A helical minibinder for L-2-amino-thiazoline-4-carboxylic acid hydrolase

The binder covers a helical surface of L-2-amino-thiazoline-4-carboxylic acid hydrolase from Alphaproteobacteria, where nonpolar side chains lie among arginines, histidines and acidic residues. Every structure and binding outcome described here is computed rather than measured.

Target sequence: MSKSCTNALHASAVKDRGRIYLAVFRELSHRCGEAEAISVLQSASRAHGLEVGASLAHLAPRDFRGMLNTYFLGPDSATYSPQVNEISDTCLDVQFMTCPLKDGWLEMGCSDEEVCTLLKCATAFDDAVWEAAGFDYELESWAPGKPGCCRTRLRERPAQVTEDR

Starting binder sequence: MSFSEENYEFIAYMFEVLIEAIKKSKDKEKSDRLAESAMKILKALGSPHGPSFPSPEDFDRIIEKVKKVLDARLKN

The predicted pose of the binder on its target:
């Protein structure tokens, strides 16, 4: 099977996850309130991100090429059309130019505000990944009218004495 | 290779968070609303599908966990 076919199947699976994500968000918002819906989805996303980030911790503190090849250009990220804006000894800057979650939610008729809220929940995954992997990071989320989707800028985390113990 | 593994993991994490929230809540009204939402979400996920949903066996285990928590709450 070609990589093009594999990427299309993965994008379809991500859109299916988006449908589930939206159904959960709307049910919890309706019955339990929006704050509870956000809390549950962020906590679930964070738990997953901590696990993924732990698996990447061997790349800290500055293996930016390894992070690019393993995470951003890896099979789980290819459907997001990653664009490398910078890779150097001090920085890795990658923007996902598409996002099947965001695209799927817009296709389902979600408002821009609802999509932004859902992405705020989903990016708890990204926050957890970089926290657990041991990098400093900046994350810019999608906004209506802007090209592309989430942009991640990674840098070496300053040394922390307590982590050596 | 099955693409449903990512979706299964999301569902599992979500229900684990819901179950913990139900168990930790001292507010019976909030706990009951969370339990009602968990049951409605679970029923919506009950149709077997390809890679988008857990296997029937994994789904049965999720159902059993949720039912145990809900039964404990409803006996009070």
């Amino acid at each position: 099977m070609s990589k093009s076919c594999t990427n299309a199947l993965h994008a379809s699976a991500v859109k299916d996850r988006g449908r589930i994500y939206l159904a959960v968000f709307r049910e919890l918002s309706h019955r339990c309130g929006e704050a509870e819906a956000i809390s549950v989805l962020q906590s679930a996303s964070r738990a997953h991100g901590l696990e993924v980030g732990a698996s990447l911790a061997h790349l800290a503190p500055r293996d930016f090429r390894g992070m690019l090849n393993t995470y951003f250009l890896g099979p789980d990220s290819a459907t997001y059309s990653p664009q490398v804006n910078e890779i150097s000894d001090t920085c890795l800057d990658v923007q996902f130019m598409t996002c099947p979650l965001k695209d799927g939610w817009l296709e389902m008729g979600c408002s821009d505000e609802e999509v932004c809220t859902l992405l705020k929940c989903a990016t708890a995954f990204d926050d957890a990944v970089w926290e657990a992997a041991g990098f400093d990071y900046e994350l810019e989320s999608w906004a209506p009218g802007k090209p592309g989707c989430c942009r991640t800028r990674l840098r070496e985390r300053p040394a922390q004495v307590t982590e050596d113990r | 290779m099955s693409f449903s593994e990512e979706n299964y993991e999301f569902i599992a994490y979500m229900f684990e968070v819901l179950i913990e929230a139900i168990k930790k809540s001292k507010d019976k009204e909030k706990s009951d609303r969370l339990a009602e939402s968990a049951m409605k979400i679970l029923k919506a996920l009950g149709s077997p599908h390809g890679p988008s949903f857990p296997s029937p066996e994994d789904f049965d285990r999720i159902i059993e966990k949720v039912k145990k928590v809900l039964d404990a709450r409803l006996k009070n």

The 76-residue binder lays its first helix across target Ile20, Val24, Val40 and Ala44, while its second helix meets target Glu27, Arg31 and Glu36. Each mutant is compared with the parent sequence, the best design up to that point.

If S37A goes ahead, the parent sequence is predicted to remain the better binder. Ser37, in the binder's second helix, hydrogen-bonds to target Glu27 and Arg31, whereas alanine merely rests against Arg31. Losing a hydroxyl beside these charged groups probably explains the cost.

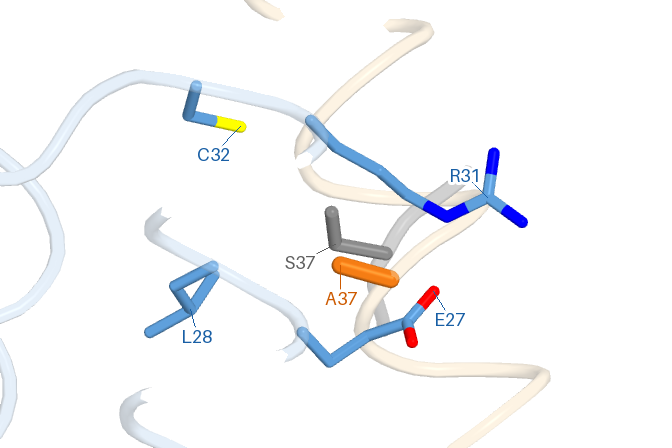
S37A near target Glu27 and Arg31, with the old side chain gray, the new one orange and target residues blue. Each close-up shows one of several predicted models, with close polar atoms joined by dashes; only those that persist from model to model count as bonds in the text.

Per the model, F3Y+F10Y+K30Q probably impairs recognition severely. In the parent, binder Phe3 lies against target Thr6, Leu9 and His10, binder Phe10 nestles among target Arg17, Ile20, Tyr21 and Leu41, and binder Lys30 pairs with target Glu36. The mutant finds no reliable placement, so its new contacts are unknown.

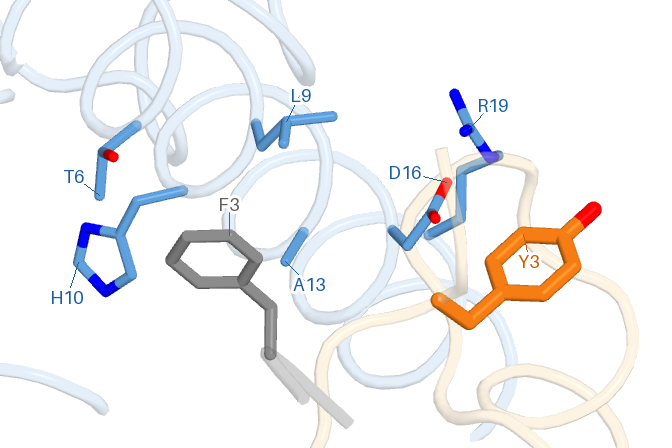
F3Y, laid onto the parent's pose, near target Thr6, Leu9 and His10.

When M39I is introduced, the modelled complex is much weaker, with no dependable binding geometry. Binder Met39 has no steady partner on the target, so contacts do not explain this. A β-branched residue may disturb the second helix or the binder's own packing.

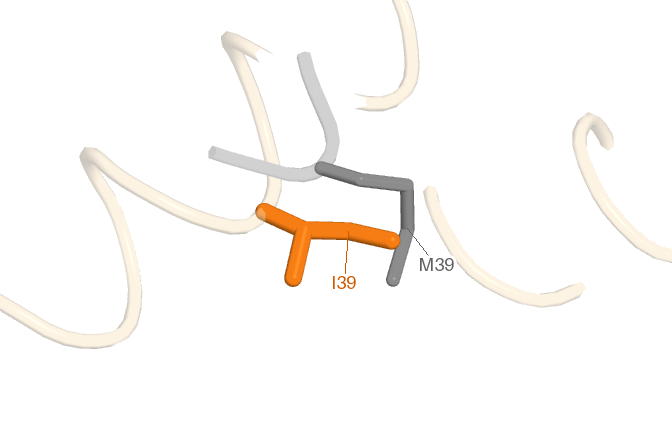
M39I, with no target residue close enough to be drawn.

F3L+M14D appears highly detrimental to predicted binding, and the mutant cannot be placed with confidence. Binder position 3 loses its ring, and position 14, which touches target Val24, acquires a charge. Burying a carboxylate against valine would be costly, although neither substitution is isolated.

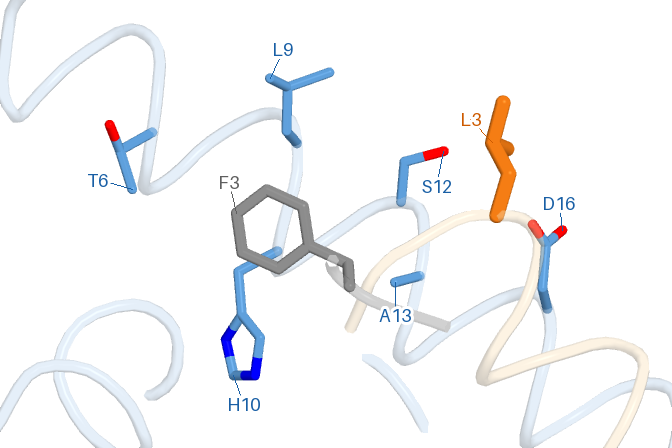
F3L, laid onto the parent's pose, near target Thr6, Leu9 and His10.

The M1S+Y13R+K40E mutation greatly boosts predicted affinity. Binder Tyr13 lies along target Ala44, Ala47 and His48 and hydrogen-bonds to Glu51; arginine keeps the Ala47 contact and makes a salt bridge to Glu51. K40E removes a positive charge near target Arg31, though it puts a negative one near Glu27. Binder position 1 has no lasting contact either way. Better charge matching may contribute, but credit belongs to the group, which becomes the parent sequence.

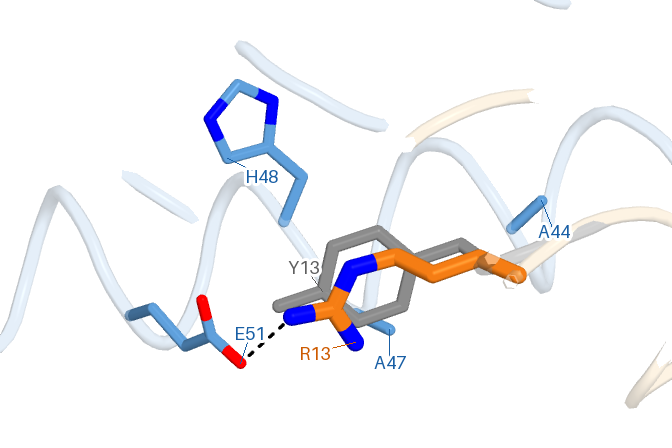
Y13R beside target Ala44, Ala47, His48 and Glu51.

If S4N+I11V+E36R goes ahead, the parent sequence is expected to remain by far the better binder. Binder Ser4 has no steady contact, but I11V shortens a side chain touching target Ile20, and E36R reverses the charge paired with target Arg31. No trustworthy pose emerges to distinguish these effects.

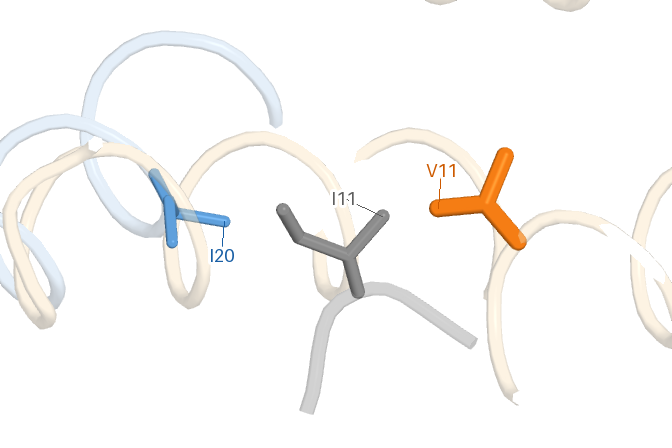
I11V, laid onto the parent's pose, beside target Ile20.

Per the model, F10M+S37Y probably damages recognition badly, leaving the binding geometry unresolved. Methionine replaces the flat binder ring set among target Arg17, Ile20, Tyr21 and Ala44, and tyrosine brings bulk where binder Ser37 meets target Leu28. Either could spoil the fit.

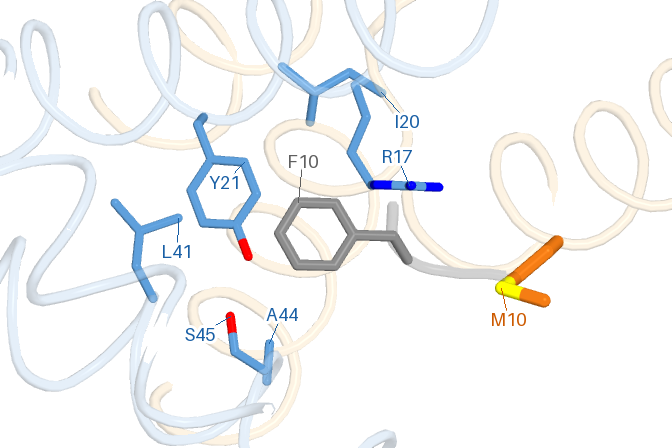
F10M, laid onto the parent's pose, among target Arg17, Ile20, Tyr21 and Ala44.

When F3I+A21L+S52E is introduced, the predicted complex is far weaker. Binder Ile3 gives up phenylalanine's contacts with target His10 and Ala13, and binder Leu21 only grazes target Glu36 and Val40. In the binder's loop, S52E loses a backbone hydrogen bond to target Asp16. Binder Phe10 also parts from target Arg17, suggesting a wider loosening.

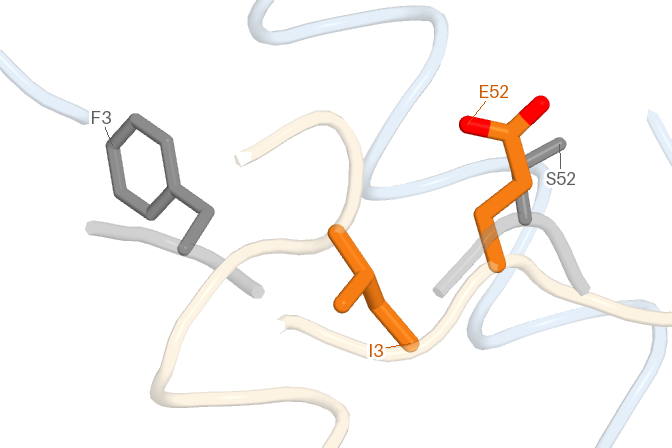
F3I and S52E, with the old binder laid onto the new pose and no target residue close enough to be drawn.

F3Y alone appears inconsequential for predicted binding, and the parent sequence stays. The binder's tyrosine still meets target His10, though no longer Ala13. This tolerance suggests that the earlier loss with F3Y+F10Y+K30Q owes more to the other substitutions.

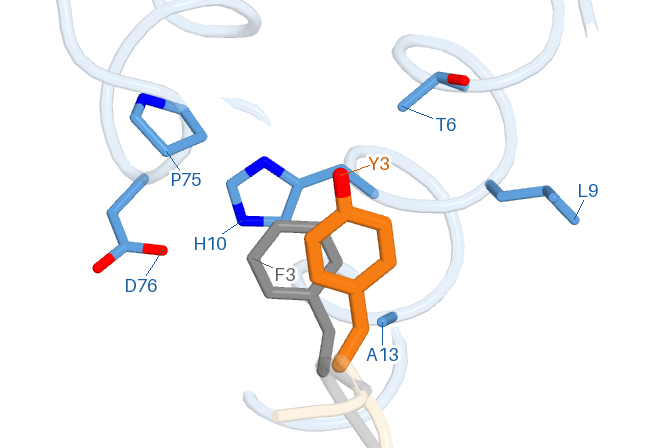
F3Y near target Leu9, His10 and Ala13.

The E36Q+L45F mutation sharply compromises predicted affinity. Binder Gln36 exchanges the salt bridge with target Arg31 for a hydrogen bond, and binder Phe45 touches target Ile20 as leucine does. Binder Met14 loses touch with target Val40. The larger ring may unsettle the packing, but these modest changes hardly explain so large a loss.

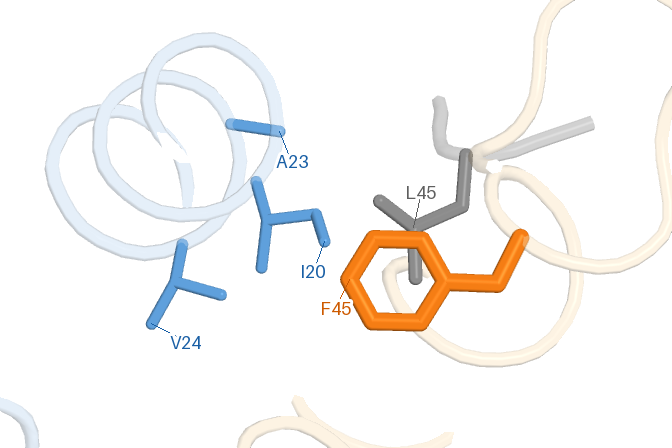
L45F beside target Ile20, Ala23 and Val24.

If E6R goes ahead, the parent sequence is predicted to be matched as a binder, so it is retained. Binder Glu6 pairs with target Arg17 and sits unfavorably near Asp76. Arginine reverses both relationships and also touches target His48. One attraction and one repulsion seem simply to trade places.

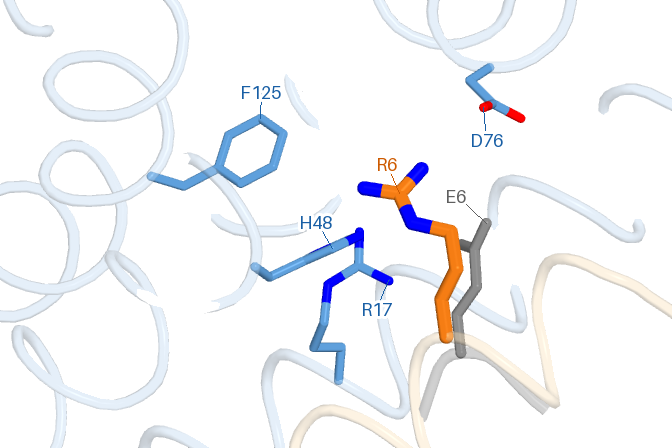
E6R near target Arg17, His48 and Asp76.

Per the model, M14I probably enhances recognition. Methionine in the binder's first helix contacts target Val24 and Val40; isoleucine keeps Val24 and meets Ala44 instead of Val40. Its compact, less flexible side chain may fit this nonpolar patch better. This mutant becomes the parent sequence.

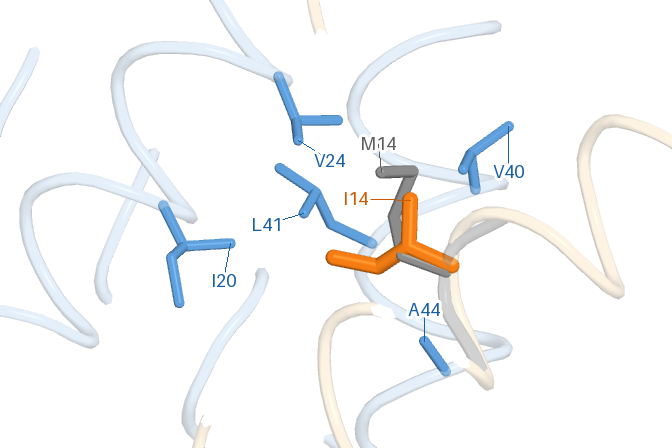
M14I among target Val24, Val40, Leu41 and Ala44.

When R13Q+L34F is introduced, the modelled complex is about as tight, and the parent stands. Binder Gln13 lies on target Ala44 and Ala47 without arginine's His48 contact or Glu51 salt bridge. Binder Phe34 keeps leucine's contact with target Cys32 and trades Glu36 for Leu28. The salt bridge is either dispensable or offset by the new packing.

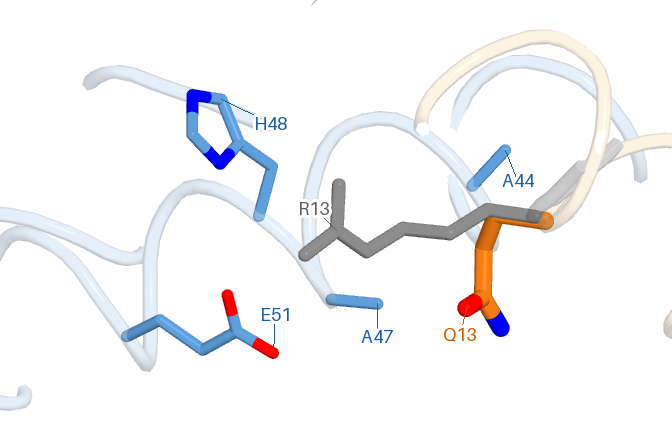
R13Q beside target Ala44, Ala47, His48 and Glu51.

S4L+I14M+L45A appears very harmful to predicted binding, and no convincing pose results. Binder Ser4 only brushes target Ala13, I14M undoes the preceding gain beside target Val24, and L45A trims a side chain covering target Ile20. Since earlier parents dock with methionine, the other substitutions probably contribute.

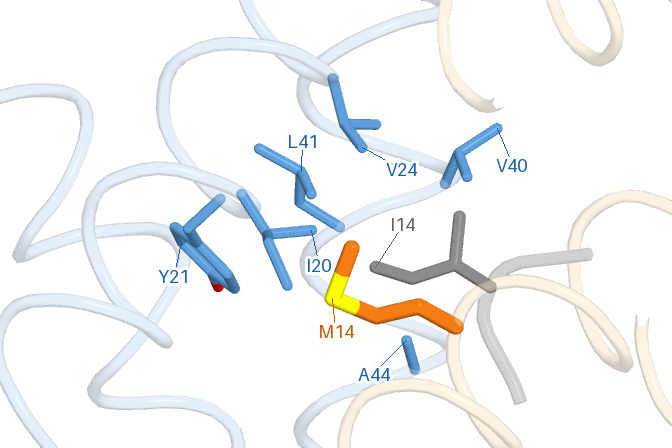
I14M near target Val24, Val40 and Ala44.

The I41A+P51R mutation heavily compromises predicted affinity. Binder Ala41 retains isoleucine's contacts with target Val24 and Glu27 and adds Ala23, but offers less nonpolar surface. Binder Arg51 abandons proline's contacts with target Asp16 and Ile20, and neighboring Ser52 loses its backbone hydrogen bond to that aspartate. Thinner packing and a displaced loop are both plausible causes.

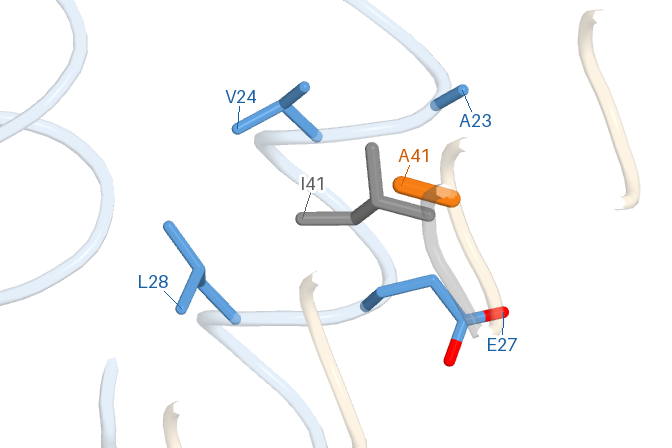
I41A beside target Ala23, Val24, Glu27 and Leu28.

If R13K+R33K+E36R goes ahead, it is expected only to equal the parent sequence, which is kept. Binder Lys13 rests on target Ala44 and Ala47 without bridging to Glu51. Binder positions 33 and 36 lose, respectively, a hydrogen bond to the backbone of target Arg31 and a salt bridge to its side chain, yet both lie against it. Binder Ser37 regains a hydrogen bond to target Glu27, perhaps compensating. The earlier loss with S4N+I11V+E36R now points toward S4N or I11V.

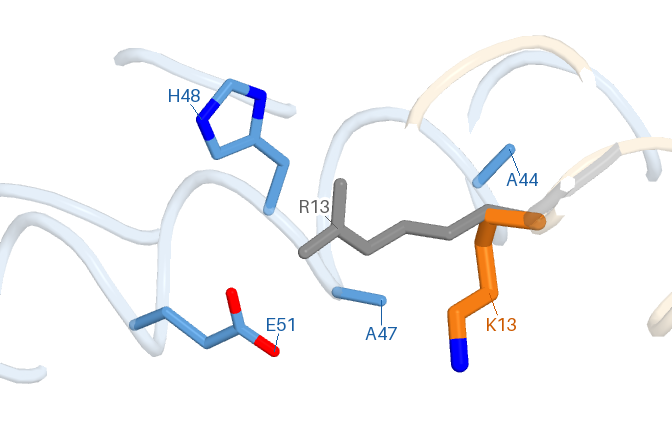
R13K beside target Ala44, Ala47, His48 and Glu51.

Per the model, F3E+E36Q probably leaves recognition intact, and the parent is unchanged. Binder Glu3 keeps target His10, trades Ala13 for Val14, and forms a salt bridge and backbone hydrogen bond with Arg17. Binder Gln36 touches target Arg31 without a salt bridge. Its tolerance here makes L45F the likelier cause of the loss with E36Q+L45F.

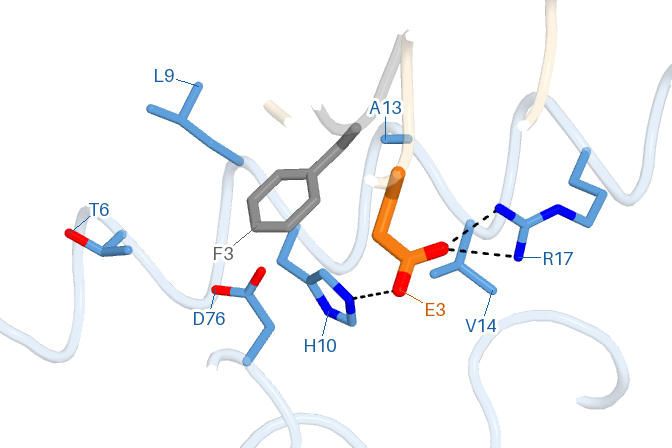
F3E near target His10, Val14 and Arg17.

When P48M+E57Q is introduced, the predicted complex is tighter. In the binder's loop, Pro48 has no steady contact, whereas methionine reaches target Arg19, whose long side chain offers a packing surface. Position 57, in the third helix, stays out of contact. Binder Ser37 hydrogen-bonds to target Glu27, while binder Pro51 leaves target Asp16 and Ile20. A reseated loop may help, though neither substitution is isolated. Both are kept.

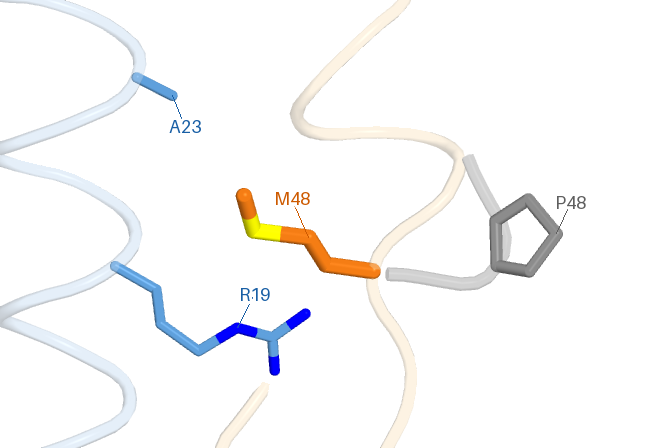
P48M near target Arg19 and Ala23, with the old binder laid onto the new pose.

The best design overall is therefore M1S+Y13R+M14I+K40E+P48M+E57Q, predicted to bind far better than the starting binder, with a confidently modelled interface.

Final binder sequence: SSFSEENYEFIARIFEVLIEAIKKSKDKEKSDRLAESAMEILKALGSMHGPSFPSPQDFDRIIEKVKKVLDARLKN

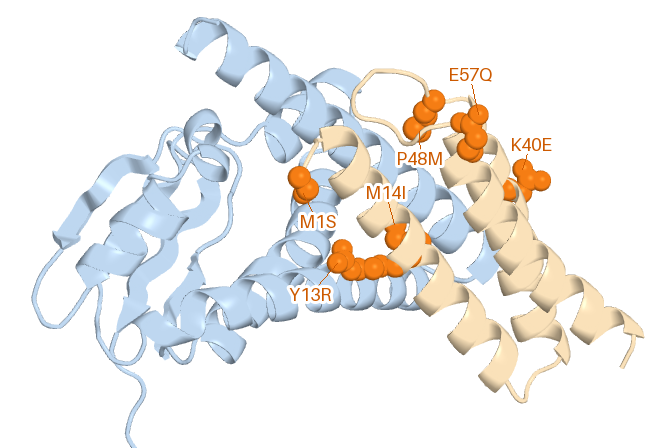
The final complex, with the target pale blue, the binder pale orange and side chains that differ from the start as orange spheres.

For this target, the predictions favor a nonpolar center: binder Phe10, Ile11, Ile14, Val17, Leu18, Ile41 and Leu45 over target Ile20, Tyr21, Val24, Leu28, Val40 and Ala44. Isoleucine at binder position 14 is the only gain traced to a single substitution. Around this center they favor a small hydrogen-bonding residue at binder position 37 near target Glu27, and a loop in which binder Met48, Ser52 and Phe53 meet target Asp16 and Arg19.

The rim seems more forgiving. Binder position 3 accepts phenylalanine, tyrosine or glutamate, position 6 either charge, and positions 13 and 36 several long polar side chains, though mostly in combination with other changes. The predictions disfavor alanine at binder position 37 and isoleucine at 39. On the less direct evidence of combined mutants, they also argue against a charge at 14, replacing Phe10, shrinking Ile11 or Ile41, resizing Leu45, and placing charged residues at loop positions 51 and 52.